Tuning a nanobody against a Nocardia recombinase protein

The target was a Nocardia protein containing a resolvase/invertase-type recombinase catalytic domain, possibly shown only in part: MTRPYMAPRPLGSSLPKAVGYLRLELSGSAWEREELALLELAGQHRYDLVKTLRIGPQVWEPVSRLLIVVRRMGAEAVVTPTLDHVGAPEEVQRVCHLIVGSPGLILPRLNSFGGGR

The starting nanobody was: QVQLQESGGGLVQAGGSLRLSCAASGGTFSLEIMGWFRQAPGKEREFVAASTRSSGSTYYADSVRGRFTISRDNAKNTVYLEMNSLKPEDTAVYYCAASDVVTFPVGAEEDYDFWGQGTQVTVSS

Co-folded model of the target and the binder:
């Protein structure tokens, strides 16, 4: 019934944090496999996947909610299966990196340090 | 910092009723889901019930469906658990739990970011 989250992490806690993000209406029956794939994806990019959000279609403004979690956790990246889950990737990129499993993409944080020239 | 404070626990006879309350404070702008877990001695913590802020949807563990009712006052950021027809197997520490985001399945404790300290419910036969 309850799935244990993030049981073992052999790497130390010094890795930057990531949050996983799934829209269940897109994942369908594959959501468990996709969640495991996000754990692997974060590890491949040397992130500590600290939480995965599995969002139902009834959740209002899901990306805004995701970004609340990202900021609260101090995460530097979001990992997601495809761009379709996030919609407008720029909303995520204004806050952190966006790592996409298929096609394998890293969309970097926009204006990370904001220094004007 | 979100803080959850439970109240309403105590000792009650089998067949009796209790009402638990959990008030959220400290940065509670949008706690989208609030609910209850319980842990009996020597057992794993298990889901009891939860309610969502925006839709008012309610979710119950099978073991309490029909006997427990969850309700929520969004203005006070408070969730209530009305427990009726209590049985000795309902004896446990009841924990309030919350998150900014509903994630599924609802009963997965790892998806709740904020936790209360727990309140003891003891049902004597």
């Amino acid at each position: 019934m309850t799935r244990p989250y993030m049981a073992p992490r052999p790497l130390g806690s010094s890795l930057p944090k990531a949050v996983g993000y799934l829209r269940l209406e897109l994942s369908g029956s594959a959501w468990e496999r996709e969640e495991l794939a996000l754990l692997e994806l974060a590890g491949q990019h040397r992130y500590d996947l600290v939480k995965t959000l599995r969002i139902g279609p009834q959740v209002w403004e899901p990306v805004s909610r995701l970004l609340i979690v990202v900021r609260r956790m101090g995460a530097e990246a979001v990992v997601t299966p495809t761009l379709d889950h996030v919609g407008a990737p720029e909303e995520v990129q204004r806050v952190c990196h966006l790592i996409v499993g298929s096609p394998g993409l890293i969309l970097p944080r926009l204006n990370s340090f904001g220094g004007g020239r | 910092q979100v803080q959850l404070q439970e109240s309403g626990g105590g000792l009650v006879q089998a067949g009796g009723s209790l009402r638990l309350s959990c008030a959220a404070s400290g940065g509670t702008f949008s706690l989208e889901i609030m609910g209850w877990f319980r842990q009996a001695p020597g057992k794993e913590r298990e889901f009891v019930a939860a309610s969502t802020r925006s839709s008012g949807s309610t979710y119950y563990a099978d073991s309490v469906r029909g006997r427990f009712t969850i309700s929520r006052d969004n203005a006070k950021n408070t969730v209530y658990l009305e427990m009726n027809s209590l049985k000795p197997e309902d004896t446990a520490v009841y924990y309030c739990a919350a998150s900014d985001v509903v994630t599924f399945p609802v009963g997965a404790e790892e998806d709740y970011d904020f936790w209360g300290q727990g309140t003891q419910v003891t049902v004597s036969s």

The site centred on a target strand, Lys51 to Ile55, and on helices bearing Leu24, Trp31, Glu35, Arg65, Ile68, Val69 and Arg72, a surface mixing positive charge with hydrophobic patches. The nanobody met it mostly through CDR3. Numbering is sequential along each chain, with no antibody scheme. All structures and binding effects here, however reasonable they look, were computed and not measured.

The first round tried S30R+D111N, which scored below the starting design, so that remained the reference. Ser30 in CDR1 had hydrogen-bonded to target Arg65, and Asp111 in CDR3 had formed a salt bridge with target Arg54. The variant could not be placed reliably. Either repulsion from Arg65 or the lost negative charge could have been responsible.

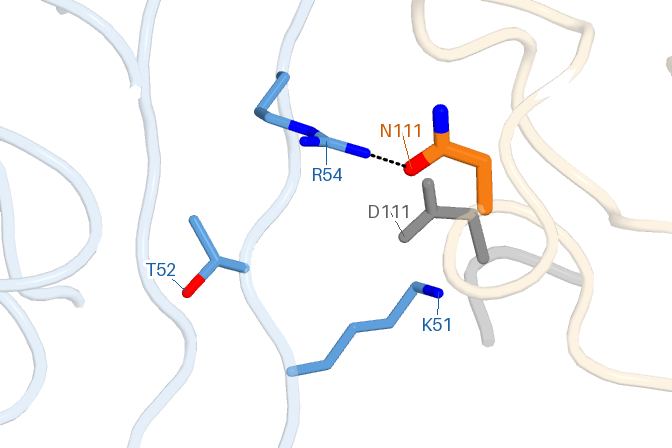
D111N beside target Lys51, Thr52 and Arg54, with the old side chain gray, the new one orange and target residues blue. Here and below, any dashes link polar atoms that lie close in one sampled model; the description keeps to bonds found in a majority of the models.

With D100E, in CDR3, the modelled interaction got stronger, and this became the reference. Asp100 had rested against target Ile68 and paired with Arg72. Glutamate did the same and also lay along Arg72, probably helped by its extra methylene. The pose shifted, and binder Val101 lost touch with target Ile55.

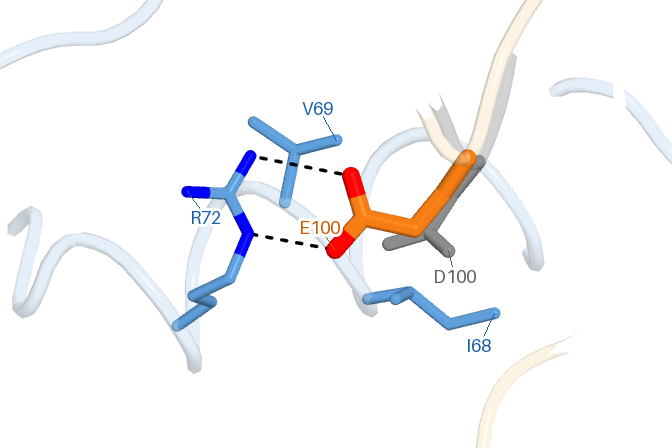
D100E with target Ile68, Val69 and Arg72.

F104L, further along CDR3, was predicted to stabilize the complex greatly and was carried forward. Leucine preserved the packing against target Leu24 and the main-chain hydrogen bonding to Arg54, but gave up the ring's contacts with Gly56 and Gln58. Binder Pro105 also came away from target Trp31. Those losses do not explain the gain, though leucine may simply fit more comfortably.

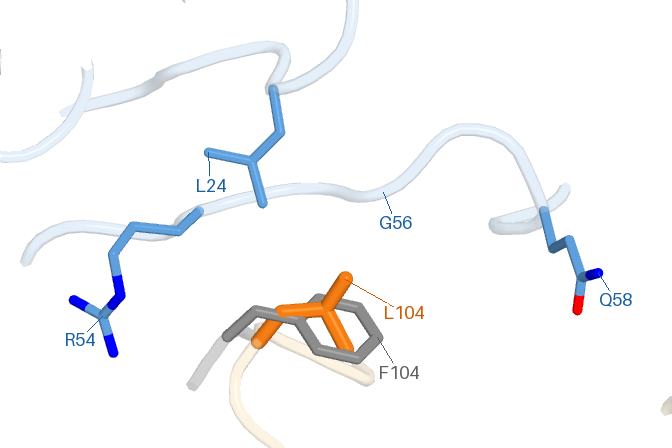
F104L with target Leu24, Arg54, Gly56 and Gln58.

E32S+D113E scored about level with the reference and was not kept. Glu32 in CDR1, originally paired with target Arg65, by now only grazed it, and serine made no lasting contact. Asp113 in CDR3 had bridged target Lys51 and Arg72, whereas Glu113 paired with Arg65 in a different pose. One charge arrangement may have compensated for another.

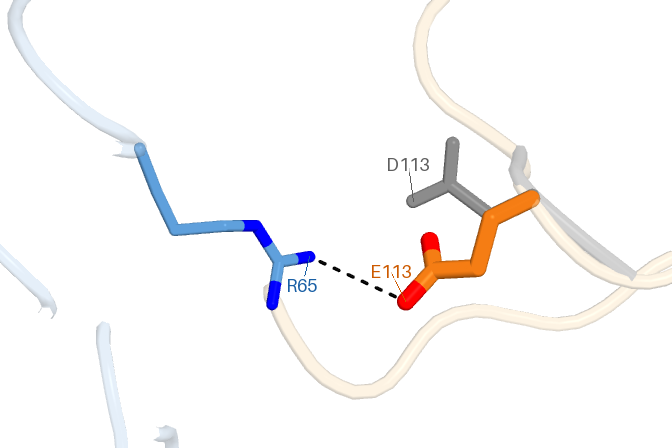
D113E near target Arg65, with the old binder laid onto the new pose.

V101L made binding far less likely, by the model. Val101 in CDR3 had nestled against target Leu53 and Arg65, and no convincing pose emerged with leucine. Since both are hydrophobic, size or shape was the likely problem.

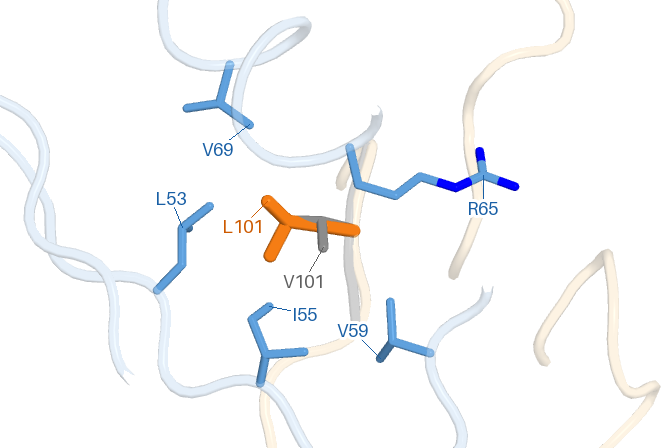
V101L overlaid on the earlier pose, among target Leu53, Ile55, Val59, Arg65 and Val69.

The next round, E32D+V101F, scored far below the reference and gave no dependable pose. Binder Glu32 had been marginal, so I suspect phenylalanine crowded valine's place by target Leu53 and Arg65, although the swaps were not separated.

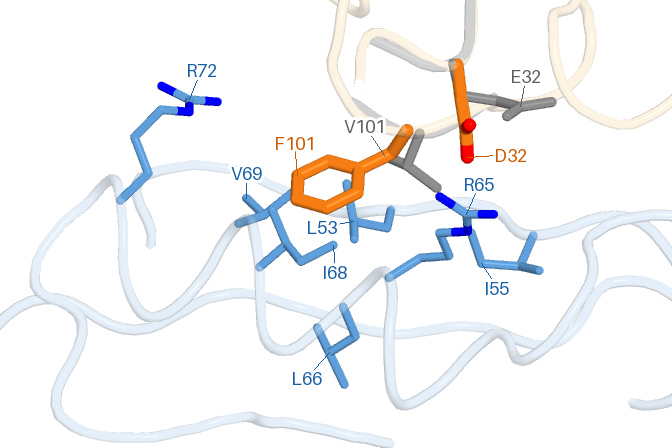
V101F and E32D overlaid on the earlier pose, with target residues including Leu53, Ile55 and Arg65.

D111K+F114Y was predicted to destabilize the complex severely. Binder Asp111 had held target Arg54 by charge and Lys51 through a backbone hydrogen bond, while Phe114 in CDR3 leaned on target Arg72. The variant's placement was uncertain. Lysine would plausibly repel Arg54, but the tyrosine hydroxyl could also have contributed.

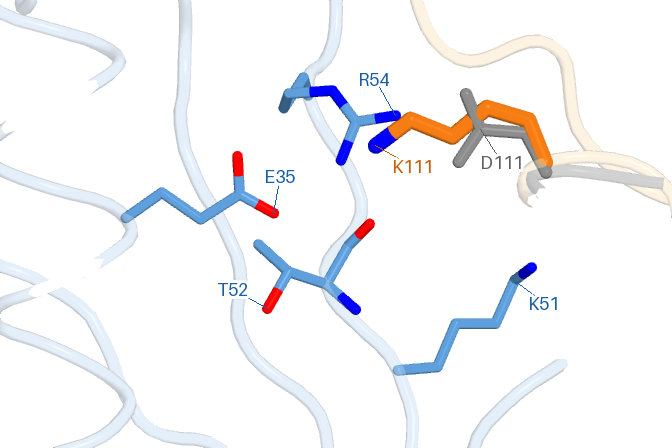
D111K overlaid on the earlier pose, near target Glu35, Lys51, Thr52 and Arg54.

With D111E+D113L, the modelled interaction became much weaker, and no clear pose was found. Leucine could not replace the salt bridges from binder Asp113 to target Lys51 and Arg72. Glu111 retained its charge, but its extra length may have suited target Arg54 poorly.

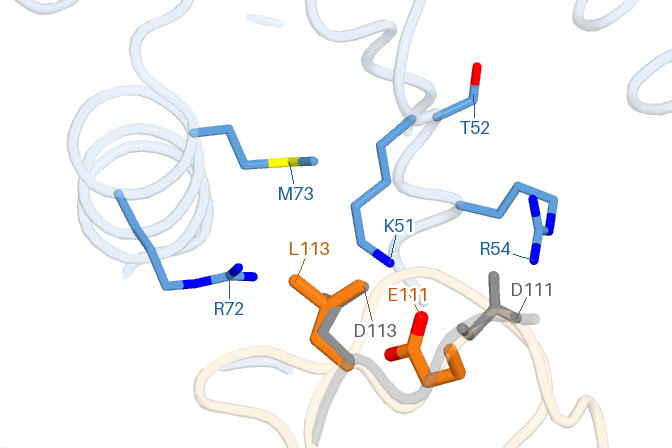
D113L and D111E overlaid on the earlier pose, with target residues including Lys51, Arg54 and Arg72.

L104I+D113I scored far below the reference. The nanobody sat differently: the backbone of residue 104 now paired with target Thr52 in place of Arg54, and its packing against Leu24 was gone. Ile113 found no steady partner where aspartate had engaged target Lys51 and Arg72. Either swap could have driven the rearrangement.

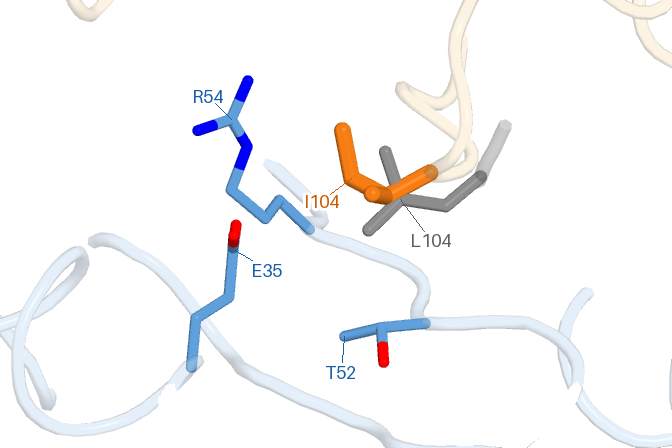
L104I near target Glu35, Thr52 and Arg54, with the old binder laid onto the new pose.

D111Y alone left the nanobody much less likely to bind, by the model, with no trustworthy pose. The carboxylate facing target Arg54 had become a bulky neutral ring, probably a poor match in both charge and shape.

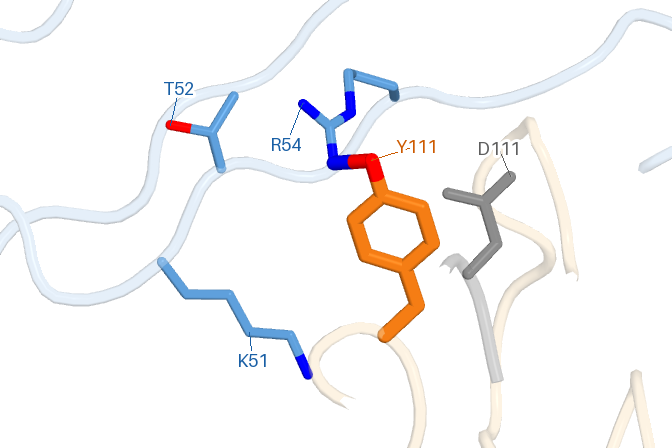
D111Y with target Lys51, Thr52 and Arg54.

D111N, now by itself, weakened the modelled interaction. The salt bridge to target Arg54 became a hydrogen bond, while binder Glu110 took over the backbone bond to target Lys51 and paired with Arg3. Asparagine is nearly aspartate's size, so this pointed to the charge itself being useful.

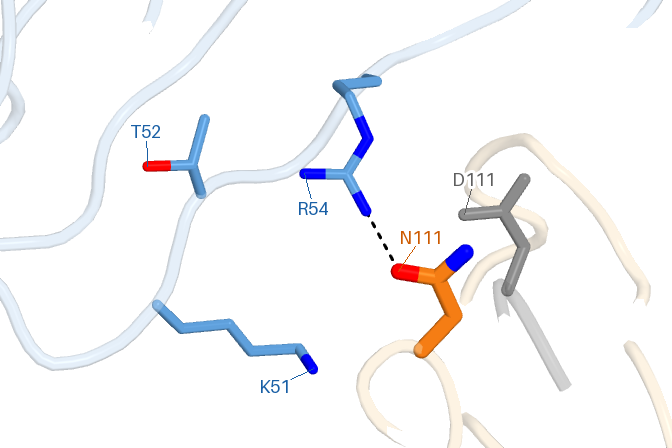
D111N with target Lys51, Thr52 and Arg54.

For L104N, the prediction was a sharply destabilized complex, without a settled pose. Asparagine could in principle make the same backbone bonds to target Arg54, but its polar amide was presumably a poor substitute for leucine against target Leu24.

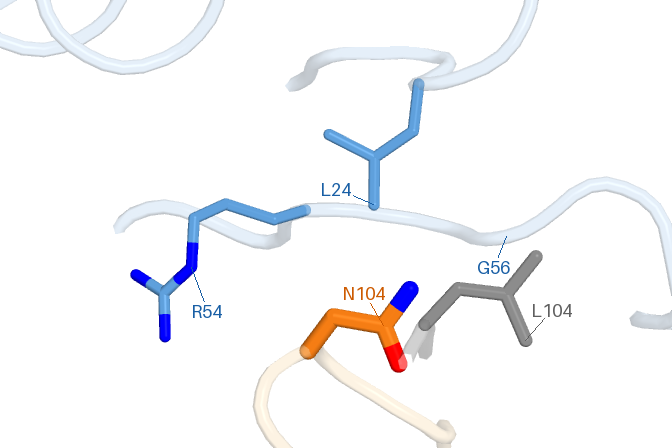
L104N with target Leu24, Arg54 and Gly56.

The L104W+D111V round scored far below the reference, and the model could not position it with confidence. Tryptophan may have been too large beside target Leu24, and valine offered target Arg54 no countercharge. Their shares of the loss were unresolved.

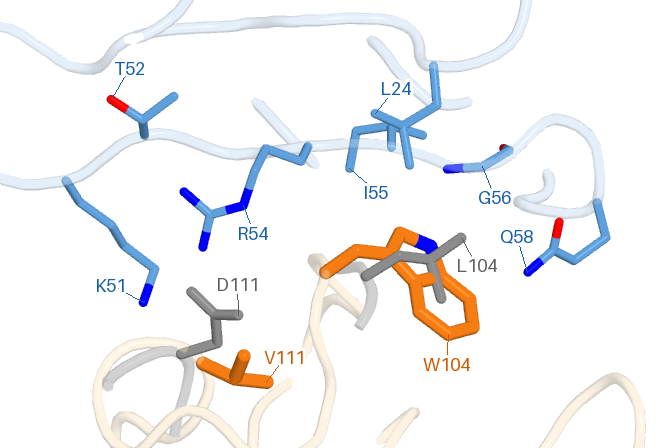
L104W and D111V with target residues including Leu24, Lys51 and Arg54.

E100D+D111N made the modelled interaction far weaker and left the pose undetermined. It shortened the side chain lying against target Ile68 and Arg72 while neutralizing the partner of Arg54. D111N alone had cost less, suggesting again that glutamate's reach mattered at position 100.

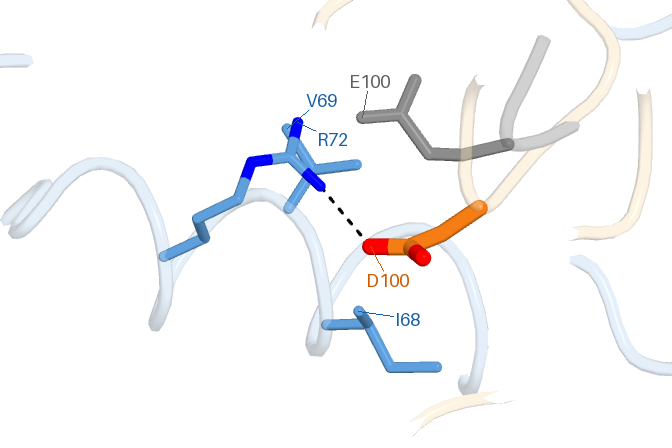
E100D with target Ile68, Val69 and Arg72.

T103S+E110R, both in CDR3, scored above the reference and replaced it. Ser103 kept threonine's hydrogen bond to the backbone of target Arg54 and also packed against that residue. Glu110 had only brushed target Lys51, whereas Arg110 formed a salt bridge with Glu35, despite sitting near the similarly charged Arg54. Binder Pro105 also regained target Trp31. The new ion pair is an attractive explanation, but neither swap was tested alone.

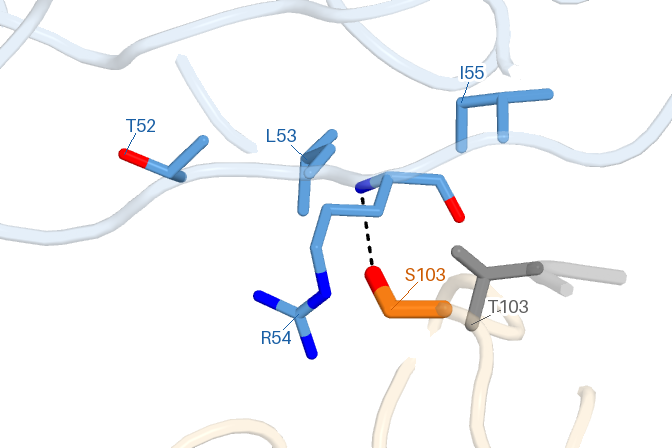
T103S with target Thr52, Leu53, Arg54 and Ile55.

L104I on its own was predicted to destabilize the complex and was dropped. Isoleucine still touched target Leu24 and kept the backbone bonding to Arg54, so the contacts did not account for the loss. Branching closer to the main chain may have fitted less well.

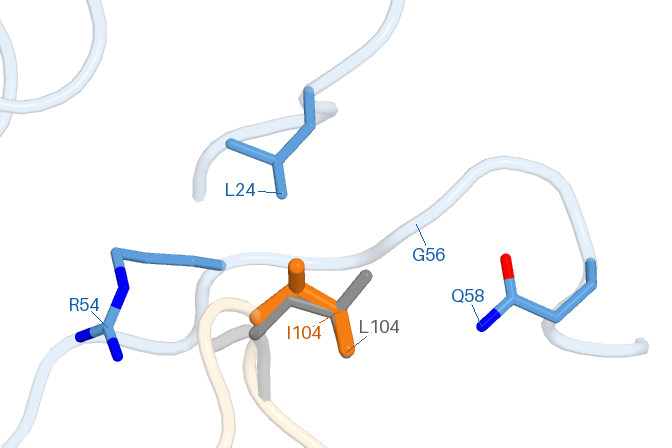
L104I with target Leu24, Arg54, Gly56 and Gln58.

S99A+A108S made binding more likely, by the model, and became the reference. In CDR3, Ser99 had scarcely reached target Lys51, as had Ala108 with target Arg54, and neither replacement made a persistent contact. The interface offered no explanation, though an effect on loop shape was possible.

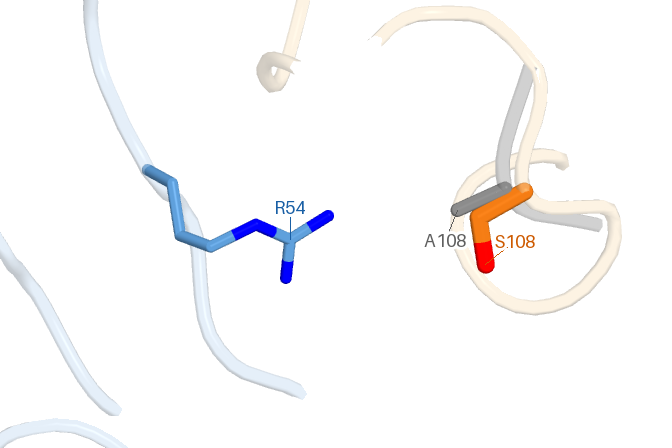
A108S with target Arg54.

With E100W, the modelled interaction got much weaker, and no reliable pose remained. Binder Glu100 had lain across target Ile68, Val69 and Arg72 while pairing with the arginine's charge. Tryptophan could not form that salt bridge and may have been too bulky for the spot.

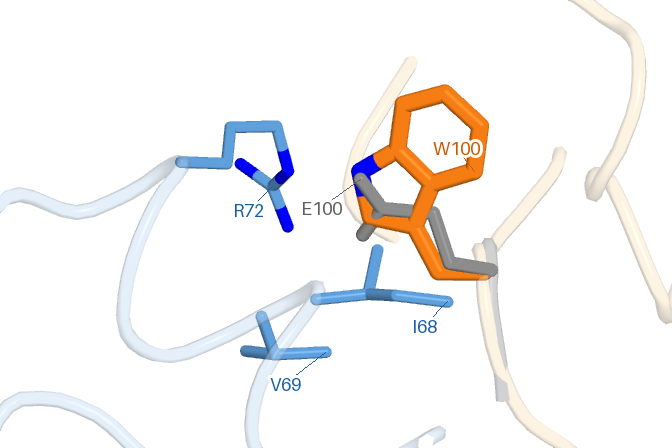
E100W overlaid on the earlier pose, with target Ile68, Val69 and Arg72.

The best design overall carried S99A+D100E+T103S+F104L+A108S+E110R, scored far above the start and had a confidently predicted interface: QVQLQESGGGLVQAGGSLRLSCAASGGTFSLEIMGWFRQAPGKEREFVAASTRSSGSTYYADSVRGRFTISRDNAKNTVYLEMNSLKPEDTAVYYCAAAEVVSLPVGSERDYDFWGQGTQVTVSS

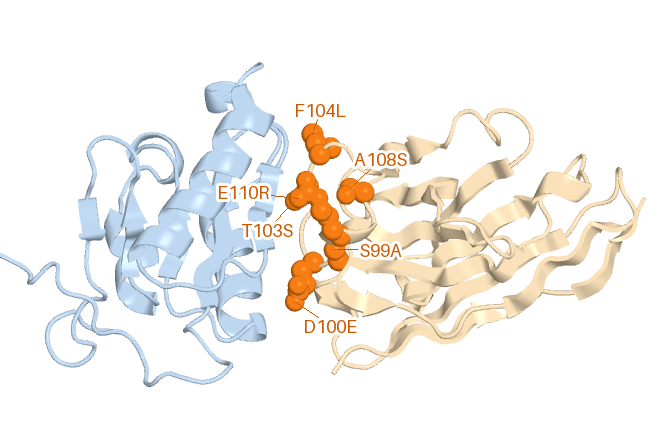
The final complex, with the target pale blue, the binder pale orange and side chains that differ from the start as orange spheres.

For this target, the predictions favor a CDR3 that hydrogen-bonds to the strand at Arg54 and sets acidic side chains against the basic residues around it. On the binder, that means glutamate at 100 for target Arg72 and the adjacent Ile68 and Val69, aspartate at 111 for Arg54, and aspartate at 113 for Lys51 and Arg72. Glutamate at 113 was tolerated alongside E32S, in another pose.

The favored hydrophobic contacts are closely sized: valine at 101 against target Leu53 and Arg65, and leucine at 104 against Leu24. Binder Pro105 and Phe114 add packing on target Trp31 and Arg72, respectively. Ser103 with Arg110, which reaches target Glu35, is supported only as a pair, as is Ala99 with Ser108. The predictions argue against enlarging residue 101, putting tryptophan at 100, removing the charge at 111 or probably at 113, and replacing Leu104 with an aromatic, polar or beta-branched side chain.